User: The target is acylphosphatase: MAVPSVKDSMVRARIVVRGVVQGVFFRASMREEARRLGLSGWVRNLPDGESVEAVVEGEGEAVERLICWALRGPPAARVKELRVELKPYRGEFRGFEIRY

The starting nanobody, numbered sequentially like the target, is: QVQLQESGGGLVQAGGSLRLSCAASERLDDSYSMGWFRQGPGKEREFAAAIGGGIRILYYADSVKGRFTISRDNDKNTVYLQMNSLKPDDTAVYYCAAGENSSLLRVARPSGYDYWGQGTQVTVSS

Folding the sequences together gives this model.
Amino acid sequence: MAVPSVKDSMVRARIVVRGVVQGVFFRASMREEARRLGLSGWVRNLPDGESVEAVVEGEGEAVERLICWALRGPPAARVKELRVELKPYRGEFRGFEIRY
Amino acid sequence: QVQLQESGGGLVQAGGSLRLSCAASERLDDSYSMGWFRQGPGKEREFAAAIGGGIRILYYADSVKGRFTISRDNDKNTVYLQMNSLKPDDTAVYYCAAGENSSLLRVARPSGYDYWGQGTQVTVSS
Repeated sequence: MAVPSVKDSMVRARIVVRGVVQGVFFRASMREEARRLGLSGWVRNLPDGESVEAVVEGEGEAVERLICWALRGPPAARVKELRVELKPYRGEFRGFEIRY
Repeated sequence: QVQLQESGGGLVQAGGSLRLSCAASERLDDSYSMGWFRQGPGKEREFAAAIGGGIRILYYADSVKGRFTISRDNDKNTVYLQMNSLKPDDTAVYYCAAGENSSLLRVARPSGYDYWGQGTQVTVSS
């Protein structure tokens, strides 16, 4: 019996969320959601005052759930656009961190 | 049946820009993603960019990041691919595609799309 390959479902994505997303607990909420989904990577505010950037690795379905969550964000967030760049999986991260 | 018609291809020098258009024969609701794939000489068809569920989620392949921008005009049932800083390796037939309920796992795969255009040739000379 063949065991399904984890590599076939593992993805890496760079996600940029634009809108009213800084100063609304977006980074902290994303860390909590990413941890609940078993995802690794990081999230930070961008200097433009209106964007949050994340790099995320994990199961494709879990990354997709995080993206769906990020379209809404925490209650005070107002997301205008979400950009996803698909990248080769690297297995680079342990856990999910806020970067400054 | 939805029909997709690409336009805007052509010959351009390296470093130049082109804008591709893909018009749909009827309005596709927000459950559809629309995307661009490309196939270079002797290569497999590969994902370039897609715009999902309405106009708020933009997906890009790593190979085109920062150079290509996808957008959608709901009033015209048209998706666009703005291609800047073109390289000879971008030479390909570019295909427009549309698929219902496309997800991250499906948006970058041809099997995630139900409708395909005929393709438009983009040739980038050095």

Reply: Every statement here about binding rests on a prediction, with structures and outcomes alike computed rather than measured.

User: What is the verdict on changing the binder's leucine 58 to aspartate?

Reply: Strongly detrimental, by prediction. In CDR2, Leu58 rests against the target's Glu81 and Arg83 while its backbone hydrogen-bonds to Leu82 and Val84 of that strand. Aspartate keeps the backbone bonds and forms a salt bridge with Arg83, but repulsion from Glu81 may outweigh that gain. The starting design remains the parent.

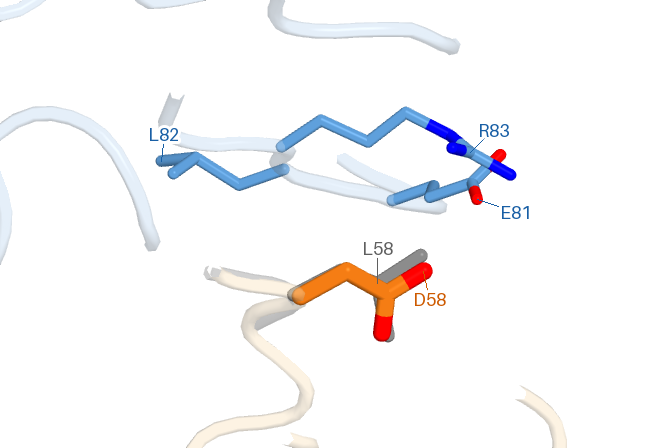
Leucine 58 to aspartate beside the target's Glu81, Leu82 and Arg83, with the old side chain gray, the new one orange and target residues blue. Dashes in these pictures mark polar contacts in a single prediction; the text goes by what most predictions agree on, which may be fewer bonds.

User: Does leucine 105 to isoleucine make a stronger binder than the parent?

Reply: No, it is predicted to be weaker. Both side chains at this CDR3 position touch Gly60 in the target's helix, so the contacts leave the loss unexplained.

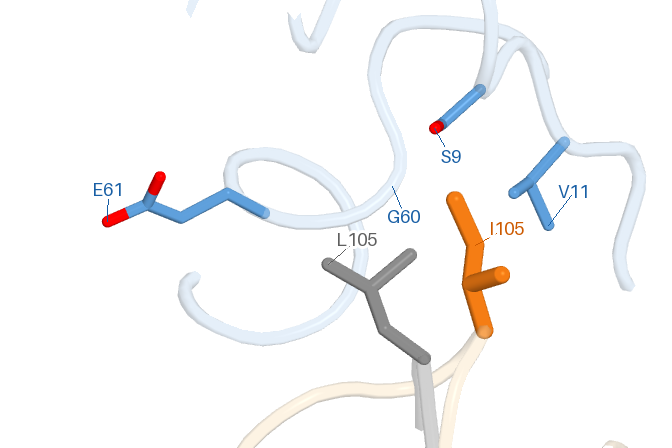
Leucine 105 to isoleucine near the target's Val11 and Gly60.

User: Do arginine 56 to phenylalanine, tyrosine 59 to arginine and arginine 109 to tyrosine together improve the fit?

Reply: No, predicted binding worsens sharply. In the parent's CDR2, Arg56 hydrogen-bonds to the target's backbone at Val79 and Leu82, and Tyr59 lies against its Val84. The binder's Arg109, in CDR3, has no lasting contact. This candidate cannot be placed reliably on the target, and no single substitution can be blamed.

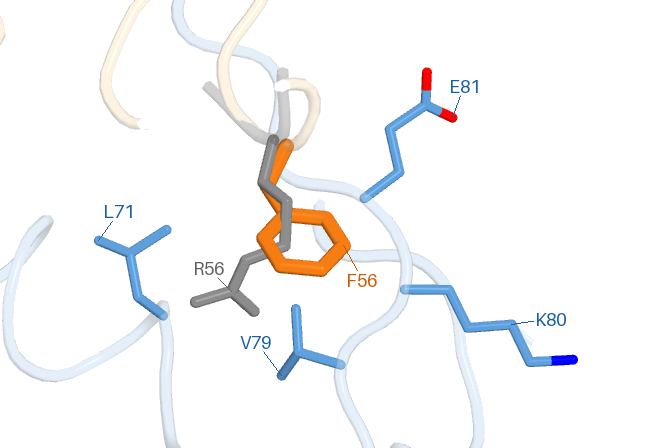
Arginine 56 to phenylalanine near the target's Val79, Lys80 and Glu81.

User: With tyrosine 59 to glycine, leucine 104 to asparagine and arginine 109 to glutamine, is binding kept, gained or lost?

Reply: Much is expected to be lost. The binding arrangement is again uncertain. The candidate removes the ring beside the target's Val84 and replaces CDR3's Leu104, which meets the target's Val63, Glu64 and Ile67. Giving up both hydrophobic side chains could be the cause.

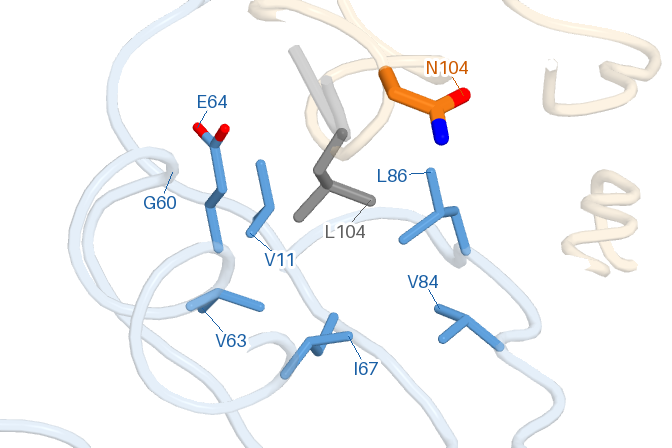
Leucine 104 to asparagine near the target's Val63, Glu64 and Ile67.

User: Is combining isoleucine 57 to arginine, tyrosine 59 to phenylalanine and serine 103 to aspartate an upgrade or a downgrade?

Reply: A predicted downgrade. Arg57 in CDR2 keeps isoleucine's contact with the target's Leu71 and adds a salt bridge to Glu64, while Phe59 still meets the target's Val84. However, Asp103 in CDR3 presses on that acidic Glu64, which serine only grazes, and the binder's Arg56 nears the target's Arg18. These like charges may cancel the benefit.

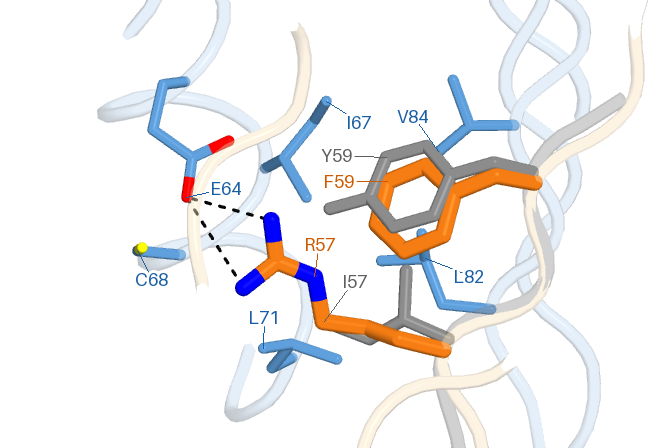
Isoleucine 57 to arginine and tyrosine 59 to phenylalanine, with the target's Glu64, Leu71 and Val84.

User: What is the verdict on arginine 56 to glycine, serine 103 to asparagine and leucine 105 to threonine?

Reply: Detrimental, as modelled. Asn103 makes fuller contact with the target's Glu64, and Thr105 still reaches its Gly60. Gly56, though, loses the hydrogen bonds to the target's Val79 and Leu82. A looser hold on that strand is a plausible cause, though it is not isolated.

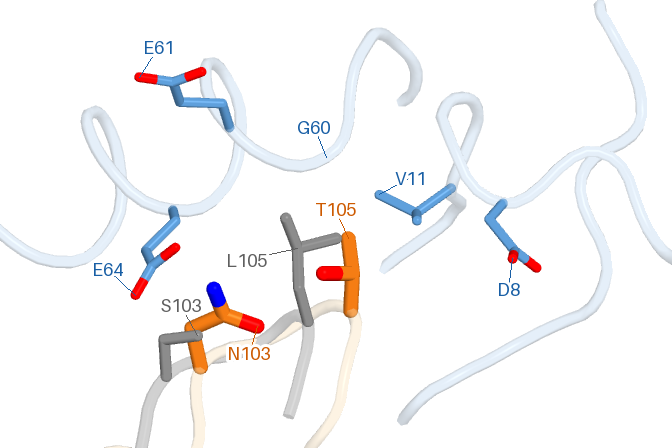
Leucine 105 to threonine and serine 103 to asparagine near the target's Gly60 and Glu64.

User: Does leucine 58 to threonine bind more strongly than the parent?

Reply: Yes, it is predicted to be stronger. Threonine gives up leucine's contacts with the target's Glu81 and Arg83 but keeps the backbone bonds to Leu82 and Val84. The binder's Arg56 now reaches the target's Lys80 and the backbone of Leu71, and the binder's Ile57 reaches Val84. Uncharged and beta-branched, threonine may favor strand pairing without aspartate's repulsion. This candidate becomes the parent.

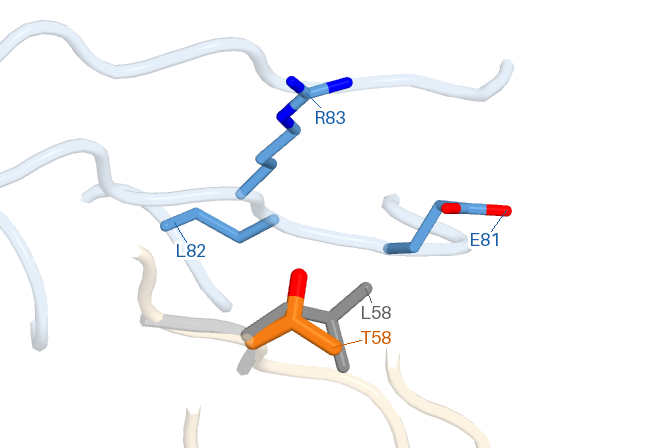
Leucine 58 to threonine beside the target's Glu81, Leu82 and Arg83.

User: Does tyrosine 59 to phenylalanine improve complementarity?

Reply: Yes, computed binding improves. Either ring lies against the target's Val84, and shedding the hydroxyl may suit that nonpolar spot. Elsewhere, the binder's Leu104 and Leu105 engage the target's Glu64, though Leu104 leaves Val63 and Leu86. The binder's Arg56 trades its bond to the target's Leu71 for contact with Glu81. The parent now carries Thr58 and Phe59.

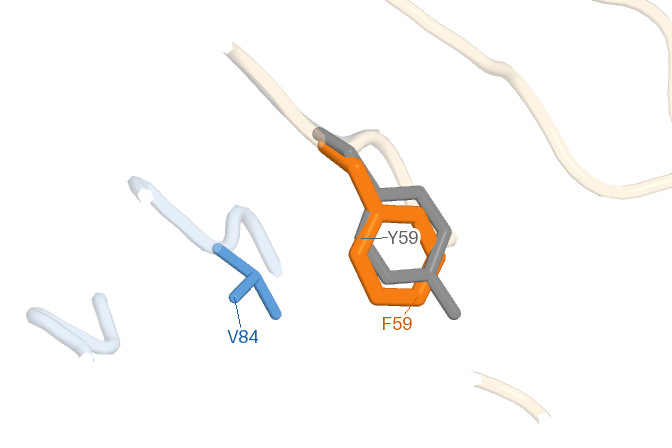
Tyrosine 59 to phenylalanine beside the target's Val84.

User: Does arginine 56 to aspartate keep, gain or lose binding?

Reply: It is expected to lose a great deal. The backbone bond to the target's Leu82 survives, but the contacts with its Lys80 and Glu81 disappear. Aspartate probably lacks the reach, and its charge may be unwelcome near Glu81.

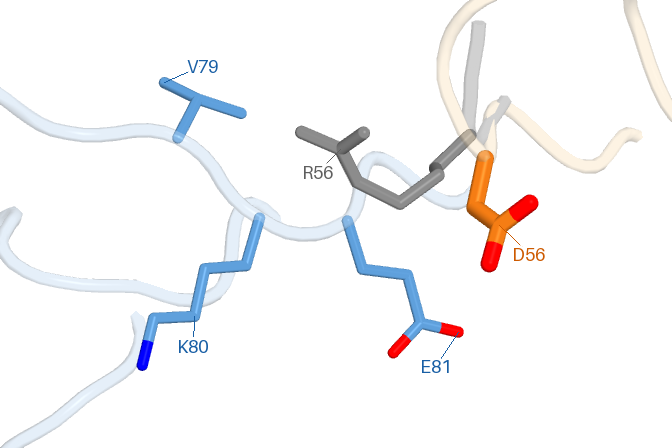
Arginine 56 to aspartate near the target's Val79, Lys80 and Glu81.

User: Is leucine 104 to isoleucine an upgrade or a downgrade?

Reply: A downgrade, in the prediction. Both residues touch the target's Glu64, Ile67 and Cys68 and hydrogen-bond to Glu64 through their backbone. The contacts offer no explanation, though earlier branching could fit the helix less well.

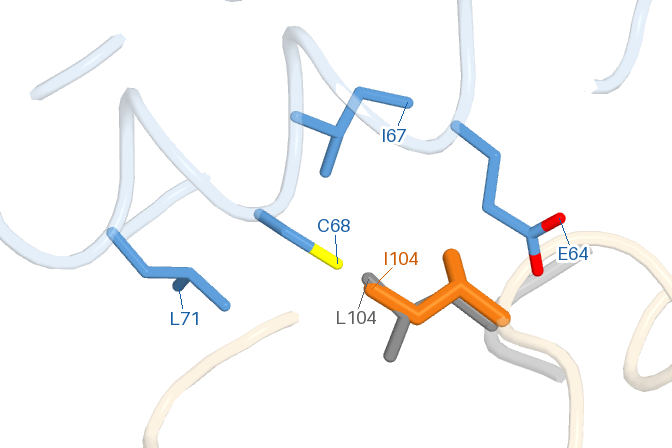
Leucine 104 to isoleucine against the target's Glu64, Ile67 and Cys68.

User: What is the verdict on phenylalanine 59 to isoleucine?

Reply: Predicted to be detrimental. Isoleucine keeps the contact with the target's Val84 and even adds Leu86. The loss suggests that a flat ring matters here, beyond hydrophobicity alone.

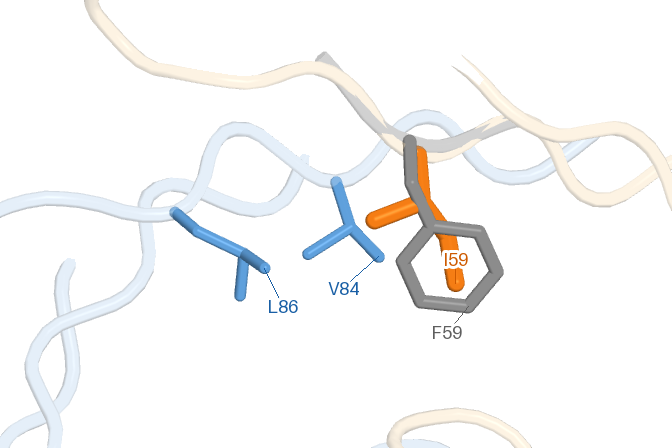
Phenylalanine 59 to isoleucine beside the target's Val84 and Leu86.

User: Do threonine 58 to lysine, alanine 108 to leucine and arginine 109 to aspartate give a stronger binder?

Reply: No, a far weaker one is predicted. Lys58 adds a salt bridge to the target's Glu81, Leu108 in CDR3 leans on its Leu86 where alanine only brushes it, and Asp109 skims its Val3. Yet the binder's Arg56, Ile57 and Asp62 lose close contact with the target's Glu81, Leu82 and Lys87, respectively. The added bulk may disturb how the binder sits along the strand.

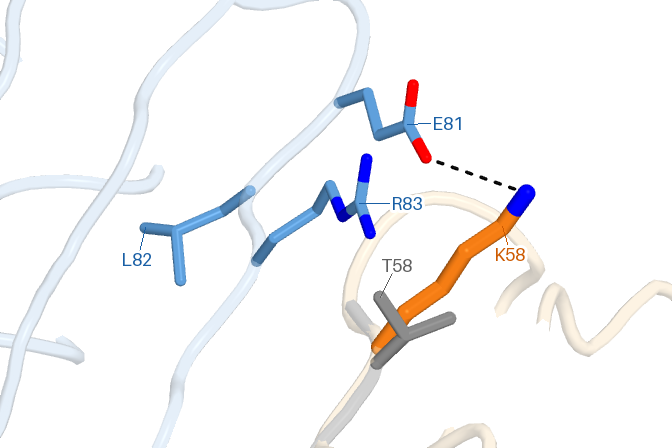
Threonine 58 to lysine beside the target's Glu81, Leu82 and Arg83.

User: Do isoleucine 57 to threonine, serine 103 to glycine and leucine 104 to phenylalanine improve the fit?

Reply: No, modelled binding worsens. Ile57 nestles among the target's Leu71, Leu82 and Val84, whereas threonine makes only glancing contact. Gly103 loses serine's hydrogen bond to the target's Glu64. Phe104 spreads onto the target's Val63, Val84 and Leu86 but loses Cys68 and the backbone bond to Glu64, which the binder's Leu105 also leaves. The larger ring apparently cannot offset these losses.

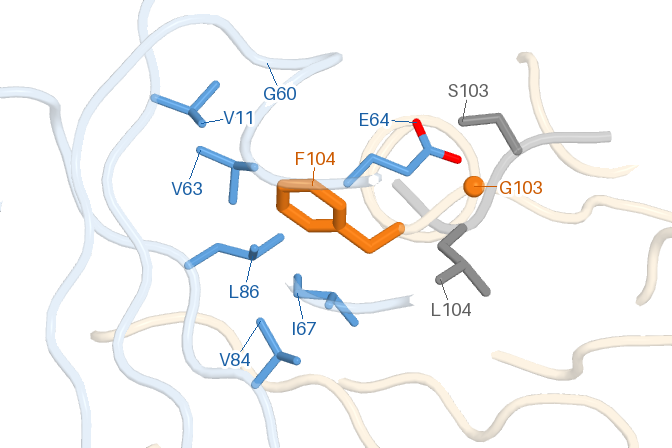
Leucine 104 to phenylalanine and serine 103 to glycine near the target's Val63, Glu64, Ile67 and Leu86.

User: Is binding kept, gained or lost with arginine 56 to valine, isoleucine 57 to threonine and leucine 104 to phenylalanine?

Reply: A large loss is expected. Val56 retains the target's Glu81 and Leu82 but drops Lys80, and Thr57 touches only Leu82. Phe104 spreads as far as the target's Val11, again without the backbone bond to Glu64. The steeper fall may reflect losing Arg56, although the last two candidates also differ at binder position 103.

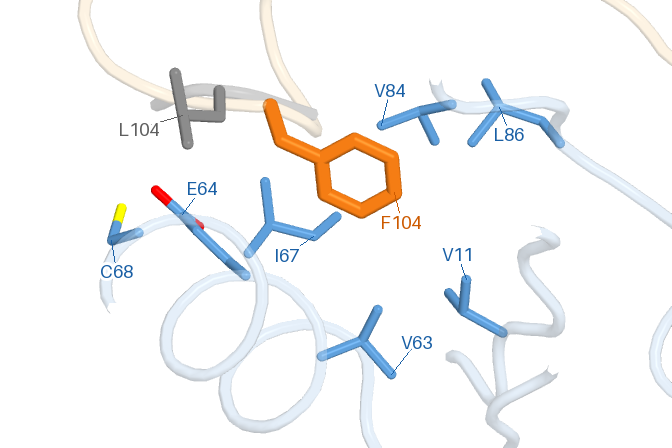
Leucine 104 to phenylalanine among the target's Val11, Val63, Glu64, Ile67 and Leu86.

User: Are isoleucine 57 to valine, phenylalanine 59 to arginine and arginine 109 to serine together an upgrade or a downgrade?

Reply: A large predicted downgrade. No dependable arrangement emerges, so the new contacts are unknown. The candidate shortens the side chain beside the target's Leu71 and Leu82 and replaces the ring at its Val84 with a charge. Either could hurt, but every candidate with such an uncertain placement also changes the binder's Arg109.

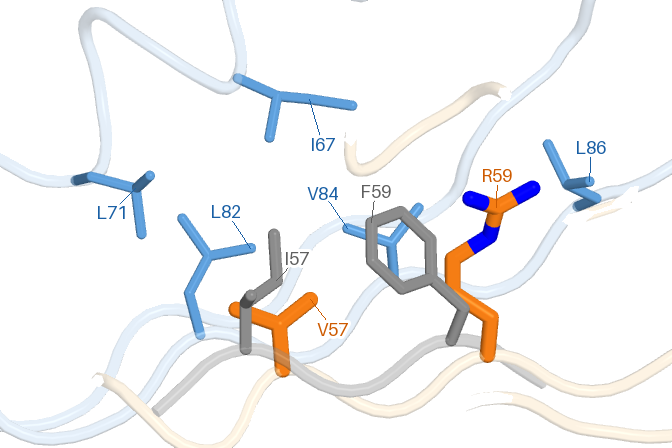
Isoleucine 57 to valine and phenylalanine 59 to arginine near the target's Leu71, Leu82 and Val84.

User: What is the verdict on alanine 108 to valine?

Reply: Strongly detrimental, as computed. Valine presses on the target's Leu86, which alanine only grazes, while the binder's framework Asp62 loses its close fit against the target's Lys87. The candidate containing Leu108 shows the same pattern, suggesting there is little room here.

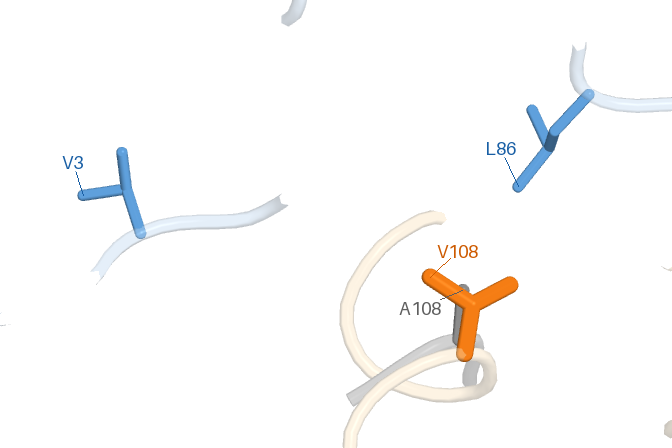
Alanine 108 to valine near the target's Val3 and Leu86.

User: Do isoleucine 55 to valine, serine 103 to glycine and arginine 106 to alanine make a stronger binder than the parent?

Reply: Yes, stronger by prediction. Val55 in CDR2 gives up isoleucine's contact with the target's Leu71, and Gly103 loses the hydrogen bond to its Glu64. Ala106 in CDR3 brushes Glu64, where arginine has no lasting contact. The binder's Leu105 gains a backbone hydrogen bond to Glu64 as Leu104 eases away from it. Smaller side chains may let the loop settle against the helix, but none earns the credit alone. All three substitutions are kept.

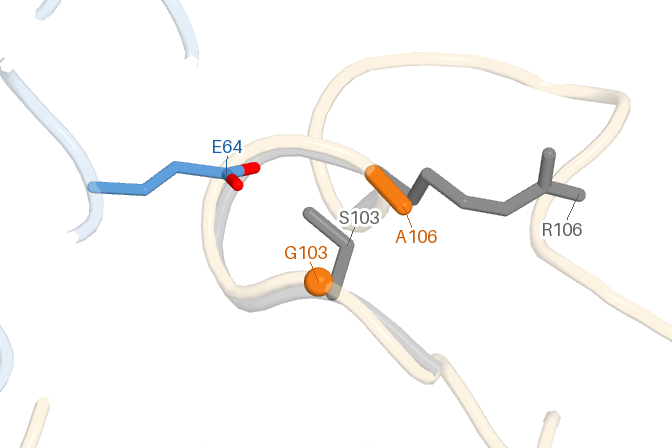
Serine 103 to glycine and arginine 106 to alanine near the target's Glu64.

User: Which design is best overall, and what does this target want?

Reply: The best carries Val55, Thr58, Phe59, Gly103 and Ala106. It is predicted to bind far better than the start, with a confidently modelled interface.

Its sequence is: QVQLQESGGGLVQAGGSLRLSCAASERLDDSYSMGWFRQGPGKEREFAAAIGGGVRITFYADSVKGRFTISRDNDKNTVYLQMNSLKPDDTAVYYCAAGENSGLLAVARPSGYDYWGQGTQVTVSS

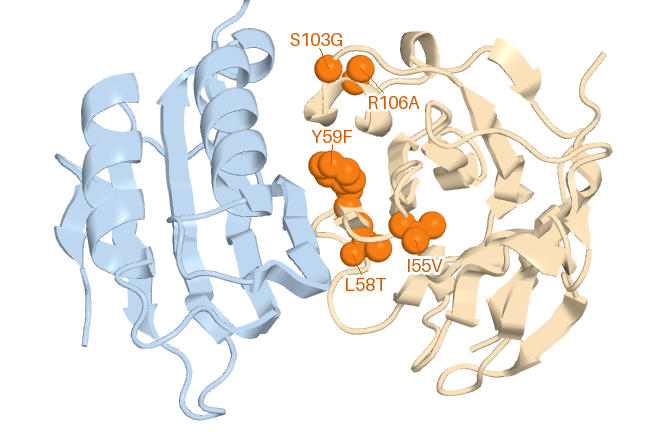
The whole final complex, with the target pale blue, the binder pale orange and side chains differing from the start as orange spheres.

The predictions favor backbone pairing of binder residues 56, 58, 60 and 62 with the target's Leu82, Val84 and Leu86. Along this stretch they favor a long arginine at 56, uncharged threonine at 58 and phenylalanine at 59 against the target's Val84. Isoleucine at 57 fits among the target's Leu71, Leu82 and Val84, though it is only ever replaced in combination. The framework's Phe47, Tyr60, Asp62 and Lys65 also meet the strand, including a salt bridge from Asp62 to the target's Lys87, but alternatives there are untested.

Against the target's helix, the predictions favor leucine at both 104 and 105, the first meeting Ile67 and Cys68, the second Gly60, Val63 and Glu64. Small residues at binder positions 103 and 106 accompany the best result.

They disfavor aspartate at 56 or 58, isoleucine at 59, 104 or 105, and added bulk at 108. An extra salt bridge or hydrophobic contact does not by itself improve predicted binding, so preserving the fit along both strand and helix appears to matter more.